# Nanobody variants against ribosomal RNA small subunit methyltransferase G

The target is ribosomal RNA small subunit methyltransferase G from Eubacteriales, an enzyme that methylates 16S rRNA. The site spans a helix face, neighbouring strands and their loops.

Target sequence: MKDVIISELKQKYGEEMTAKMFAYMGKILAANEHINLTAVREEDEFLEKHILDSLTCNDCDEFKAAEVVVDMGTGGGFPGIPLAITNPDKKFVLADSLNKRLKIIEQFAAELCIDNIELLHIRAEDMGQNPAYREKADICVSRAVASLDVLSELCLPLVRKGGYFISYKGDGAEDEFDVAKRAISILGGKLDRIEKPSLKNAYISGHCLLLVKKVAHTPKRFPRKAGAAKKSPIR

Starting nanobody: QLQLVESGGGLVQAGGSMRLSCAASRNILGVTMGWHRQAPGKQRELVAKIKFGKTDYADSVKGRFTISRDNTKNTVYLQMNSLKVEDTAVYYCAAEWGLRNDLYWGQGTQVTVSS

The two are predicted to dock like this:
């Protein structure tokens, strides 16, 4: 199974990019023994859940066209690092509220010569109100664990008009959109589509990408101050 | 808002050494930091830049200047050795910051190398 995945990745991305992604996986798994970066401890599951799932965004034309991407709540660097490795011409800003996570990514990026990233220790709410970042991204991606209405308040303020918020979701994405529809509209977004990757032998069944187009500016009062979106989601 | 404050400039004799410091008003993790210089009557030119562990130097300073950083102090350094009269300039700290990599500049510090 691993050898087939390696062969397919090499065919699609070449040997250098594939080797970097596998080296990054190895570094994360080793670091995970000391710092809990992921619940995934097995190499095959990590490859499917983190590497392959992250890469599904590469098949979207909207993402292919983007030059500046924010990864909101990057965690162990997903989806940001696999996307940065496979898109050297794009700039990625990997944001997280936990500085320890970002220091780990910094070390591994330096070791692997991944130099098209910027690491940002910031809360999403502060980032969305900061003029250096507000409505400046072509695309914001997120695999963060939160409801779509919450994620939309955190991410849509970062996206320029005409850009996209792309949310990595699992089963129930259509129901999540129905709940978040009003929030997305208020925040300046509109659902473009739900993209379900066609993956043979994939362990990521049920995973999809929600593409929300930024069609209007986000009102200045959003994102609200830290914690408000989670405590009282826009409904 | 990013503010950059340089220090450490002054007068030094040729062959001497000098270390410049640039203090940033916020965390510079992952930010491309650099030093530029402008000699009288000349255009500003890149001297050195650093992002993570990757450094880049102008040919005129390779082997003599070293850029480094201390993330705990949000500070970038330029160690200048074997100084030449030609190194006389105002030295500016710079950051490529934000989603569009806009340049942010310090006010500059004068370095004068006398023969």

Every structure and outcome here is computed from a model of the interface, not measured. Numbering is sequential along each chain and follows no antibody scheme. Each variant is compared with its parent, the best design up to that point.

## 1. G98L/L99V

These swaps alter Gly98 and Leu99 in CDR3, which have no assignable contacts because the starting nanobody cannot be placed reliably on the target. Predicted binding is reduced. The variant's placement is also uncertain, so contacts offer no explanation.

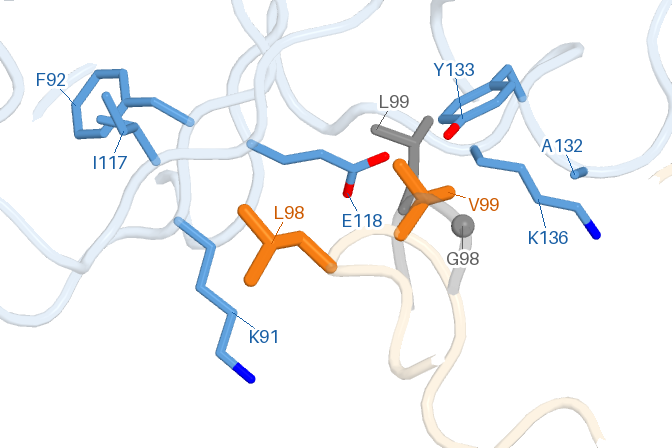
G98L/L99V near target Lys91, Glu118 and Tyr133, with old side chains gray, new ones orange and target residues blue. In every panel, a dashed line is a polar contact in that particular model; some don't hold up in repeat predictions, and the text doesn't count them.

## 2. L29Y

Leu29 in CDR1, likewise without defined partners, becomes tyrosine. Computed binding goes up sharply, and this becomes the parent. The nanobody now settles into a definite position, with Tyr29 against target Glu106, Ala109, Ala110, Ile117 and Leu119, and hydrogen-bonded to the backbone of Ala109, Ala110 and Ile114. A broad ring tipped with a hydroxyl probably anchors the loop as leucine cannot.

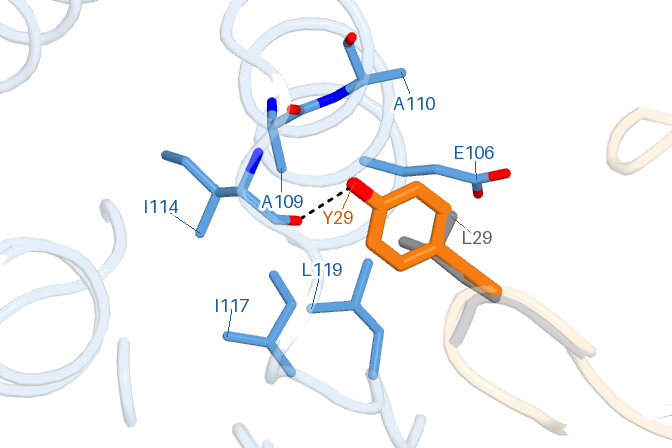
L29Y among target Glu106, Ala109, Ala110, Ile114, Ile117 and Leu119, with the old binder superposed on the new pose.

## 3. N27Y/G98W

Aromatics replace Asn27 in CDR1, which hydrogen-bonds to target Glu106, and Gly98, whose backbone bonds to target Lys91. The predicted effect is strongly negative. No reliable docking remains. Crowding is plausible, though either swap could be responsible.

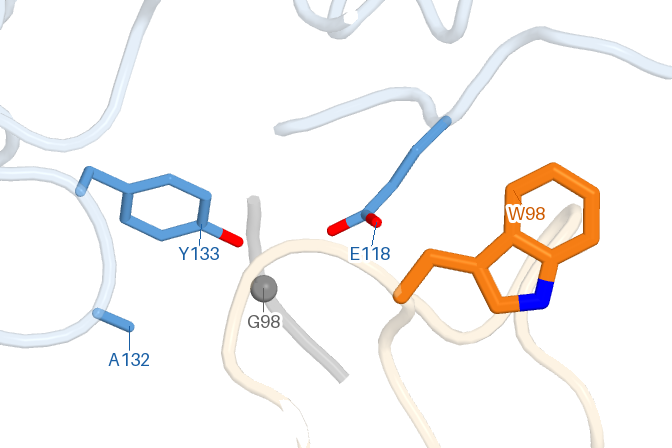
G98W, overlaid on the parent's pose, near target Glu118, Ala132 and Tyr133.

## 4. D102E

Asp102 in CDR3, which has no persistent target contact, is lengthened to glutamate. Predicted binding is essentially unchanged, and the parent stays. Glu102 reaches target Lys136 to form a salt bridge, perhaps too exposed to water to add much.

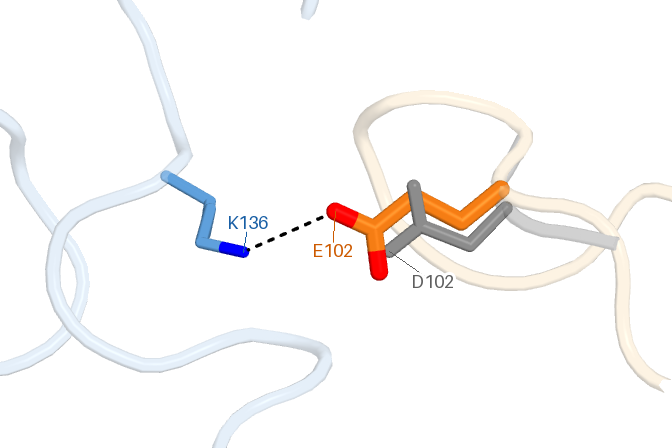
D102E beside target Lys136.

## 5. K51E

This swap reverses the charge of Lys51 in CDR2, which only grazes target Asp115. Computed binding goes down steeply, and the model no longer places the nanobody with confidence. Repulsion from that aspartate is a likely cause, since charge can matter even where contact is slight.

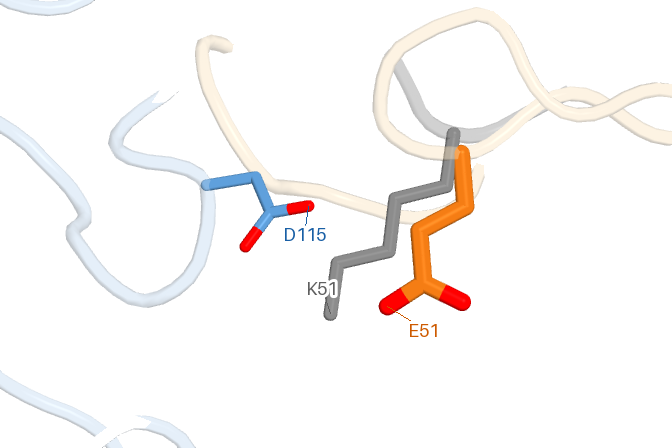
K51E, overlaid on the parent's pose, beside target Asp115.

## 6. G98I

Binder Gly98, with its backbone bond to target Lys91, now changes alone. Predicted binding is greatly reduced. Ile98 lies against target Val68, Lys91, Val93 and Glu118, and its backbone bonds to Glu118. However, binder Leu99 loses target Ala137, and binder Arg100 loses its bonds to target Lys136 and Asp138. The added bulk appears to push its neighbours out of place.

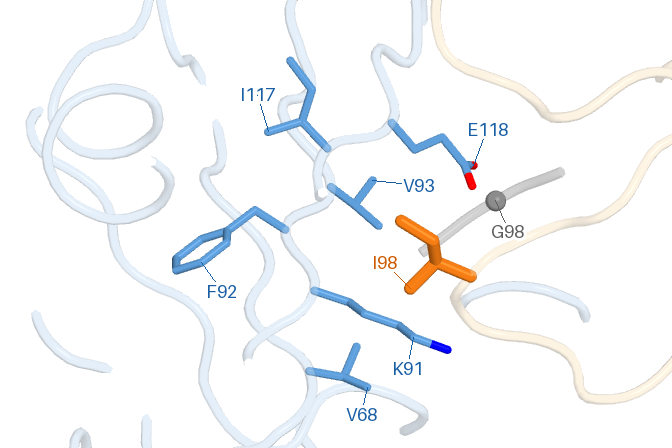
G98I among target Val68, Lys91, Val93 and Glu118, with the old binder superposed on the new pose.

## 7. G53R

Arginine replaces Gly53, a CDR2 residue with no lasting target contact. The predicted effect is positive, and the swap is carried forward. Arg53 rests on target Ala110 and Glu111, where its charge may suit the acidic surroundings.

CDR1 also rearranges. Its Asn27 trades target Glu106 for the backbone of Leu119 and His121, while its Tyr29 leaves target Ala109 and bonds to target Asn99.

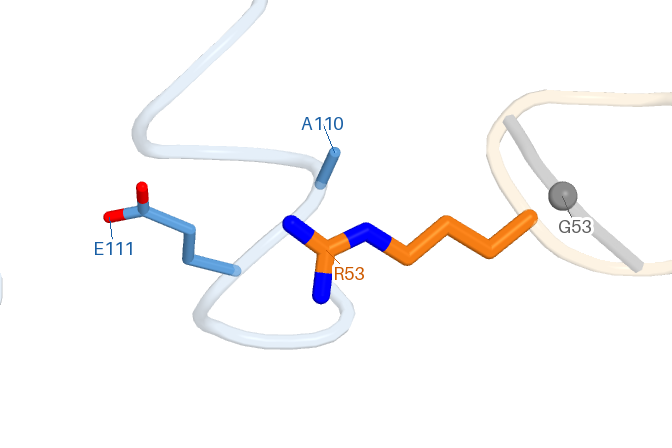
G53R beside target Ala110 and Glu111, with the old binder superposed on the new pose.

## 8. N101D

Asn101 in CDR3, which touches and hydrogen-bonds to target Lys91, becomes aspartate. Computed binding holds about level, so asparagine stays. Asp101 forms a salt bridge with that lysine but sits near target Glu118, and the attraction and repulsion may cancel.

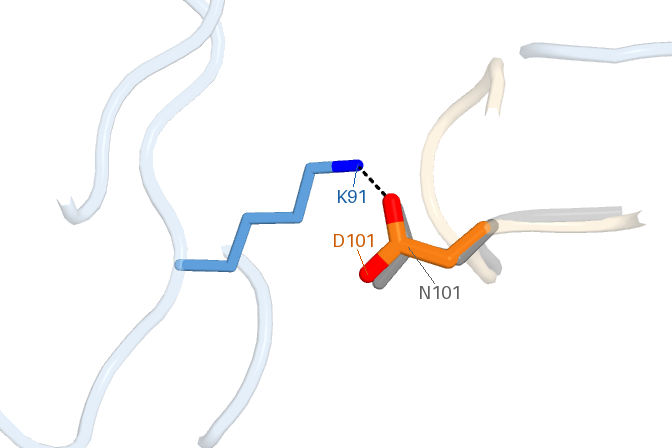
N101D beside target Lys91.

## 9. Y29W/W97N

Two binder aromatics change. Tyr29 hydrogen-bonds to target Asn99 and contacts Leu102, Lys103, Glu106 and Leu119. Trp97 in CDR3 covers target Ala132 and Tyr133 and hydrogen-bonds to Glu118 and Tyr133.

The predicted effect is large and negative. Trp29 keeps most of the packing but loses target Asn99, while Asn97 only brushes target Ala132 and Tyr133. New polar contacts from binder Arg26 and Lys51 do not compensate. Losing the ring at 97 may matter most, but neither swap is tested alone.

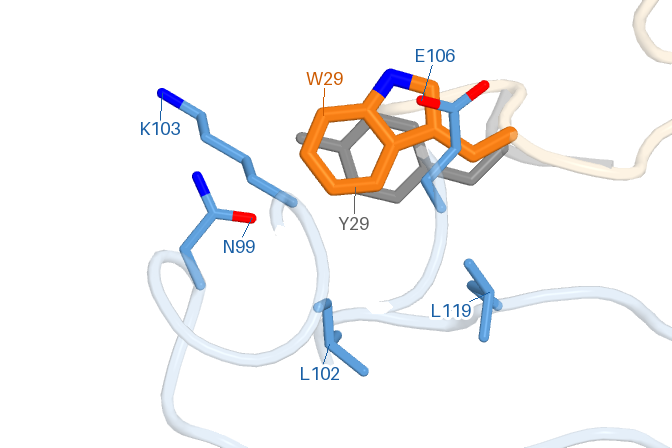
Y29W among target Asn99, Leu102, Lys103, Glu106 and Leu119.

## 10. R26V/W97Y

Valine replaces Arg26 in CDR1, which bonds to the backbone of target His121, and tyrosine replaces Trp97 beside target Tyr133. Computed binding goes down. Val26 finds no stable partner, and Tyr97 keeps the packing without tryptophan's hydrogen bonds. Binder Asn27 also loses its bonds to the target backbone, and Tyr29 its bond to target Asn99. The thinner polar network could explain the drop, with either swap contributing.

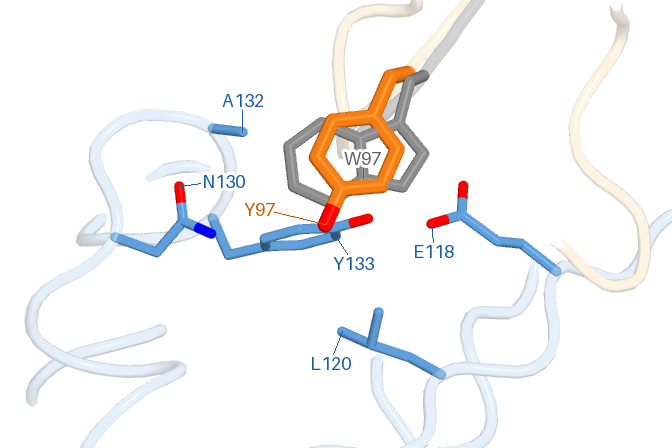
W97Y among target Glu118, Leu120, Asn130, Ala132 and Tyr133.

## 11. R100S

Serine replaces Arg100 in CDR3, which touches target Val68, bonds to the Lys136 backbone and pairs with Asp138, close to the like-charged Arg160. Predicted binding is reduced. Ser100 scarcely reaches target Lys136, and CDR1 returns to its earlier contacts. Arginine's salt bridge and hydrogen bond seem to outweigh the nearby repulsion.

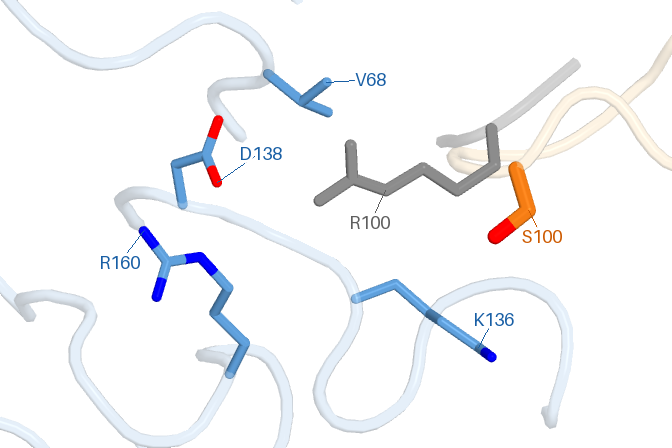
R100S near target Val68, Lys136, Asp138 and Arg160.

## 12. Y29N/L99Y

Binder Tyr29, lying along the target helix, becomes asparagine. Tyrosine replaces binder Leu99, which nestles among target Val68, Val70, Val93, Tyr133, Lys136 and Ala137 and bonds backbone to backbone with Ala132. Computed binding falls a long way, and no dependable pose emerges. Removing the CDR1 ring, overfilling a largely hydrophobic pocket, or both could account for it.

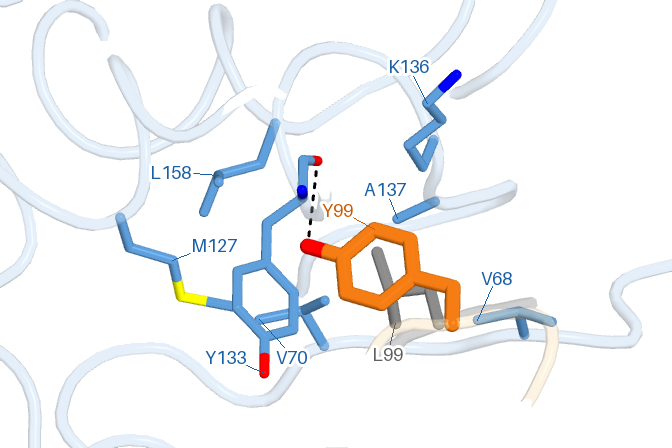
L99Y near target Val68, Val70, Tyr133, Lys136 and Ala137.

## 13. R26L/F52N

Binder Arg26, bonded to the target His121 backbone, becomes leucine. Asparagine replaces Phe52 in CDR2, which lies across target Glu106, Ala109, Ala110, Asp115 and Ile117. Predicted binding is improved, and both swaps are kept.

Leu26 has no regular contact, while Asn52 touches target Asp115 and bonds to its backbone. Binder Asn27 and Tyr29 switch their hydrogen bonds back to target Glu106 and Ala109, respectively. A smaller residue at 52 may leave Tyr29 more room on the helix, though the swaps cannot be credited separately.

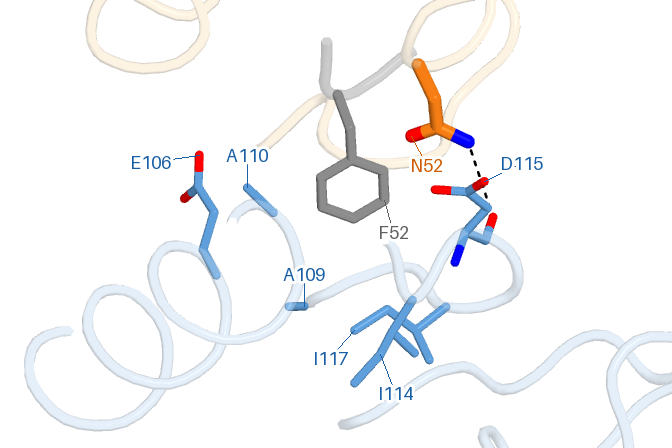
F52N among target Glu106, Ala109, Ala110, Asp115 and Ile117.

## 14. R53K/L99Y

Lysine replaces binder Arg53, which now touches target Cys113 and forms a salt bridge with Asp115. Tyrosine again replaces Leu99 in the valine-lined pocket. The predicted effect is strongly negative.

Lys53 makes no sustained contact. Tyr99 keeps leucine's packing partners but bonds to the backbone of target Tyr133 in place of Ala132. Binder Asn52 and Arg100 both lose their bonds to the target backbone. Shorter reach at 53 and extra bulk at 99 may each contribute.

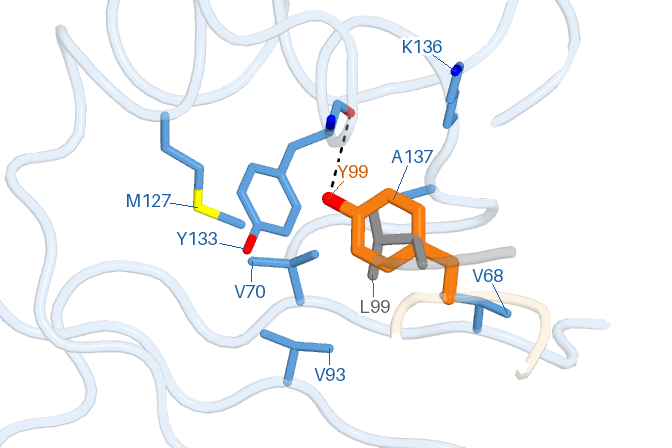
L99Y among target Val68, Val70, Val93, Tyr133, Lys136 and Ala137.

## What the target wants

The best design is variant 13, carrying R26L/L29Y/F52N/G53R. Its interface is confidently modelled, and its predicted binding is far better than that of the start.

Final nanobody: QLQLVESGGGLVQAGGSMRLSCAASLNIYGVTMGWHRQAPGKQRELVAKIKNRKTDYADSVKGRFTISRDNTKNTVYLQMNSLKVEDTAVYYCAAEWGLRNDLYWGQGTQVTVSS

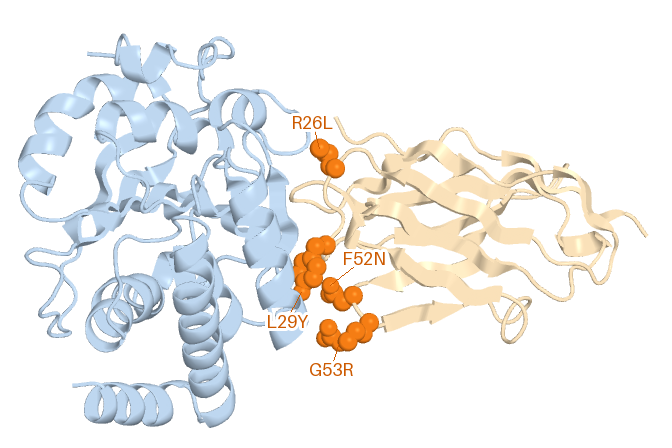
The final complex, with the target pale blue, the binder pale orange and side chains that differ from the start as orange spheres.

On the helix side, the predictions favor tyrosine at binder position 29, combining ring packing with hydrogen bonds to the target backbone, and supported by Asn27. Near target Asp115, they favor a basic and polar CDR2 with Lys51, Arg53 and, less certainly, Asn52.

In CDR3 they favor a large aromatic at 97, glycine at 98, leucine at 99 for the hydrophobic pocket, and arginine at 100 to reach target Asp138. The evidence for Trp97 and Leu99 comes only from paired swaps.

The models argue against an acid at binder position 51, bulk at 98, a short side chain at 100 and probably tyrosine at 99. Extra salt bridges from 101 or 102 bring no clear predicted gain.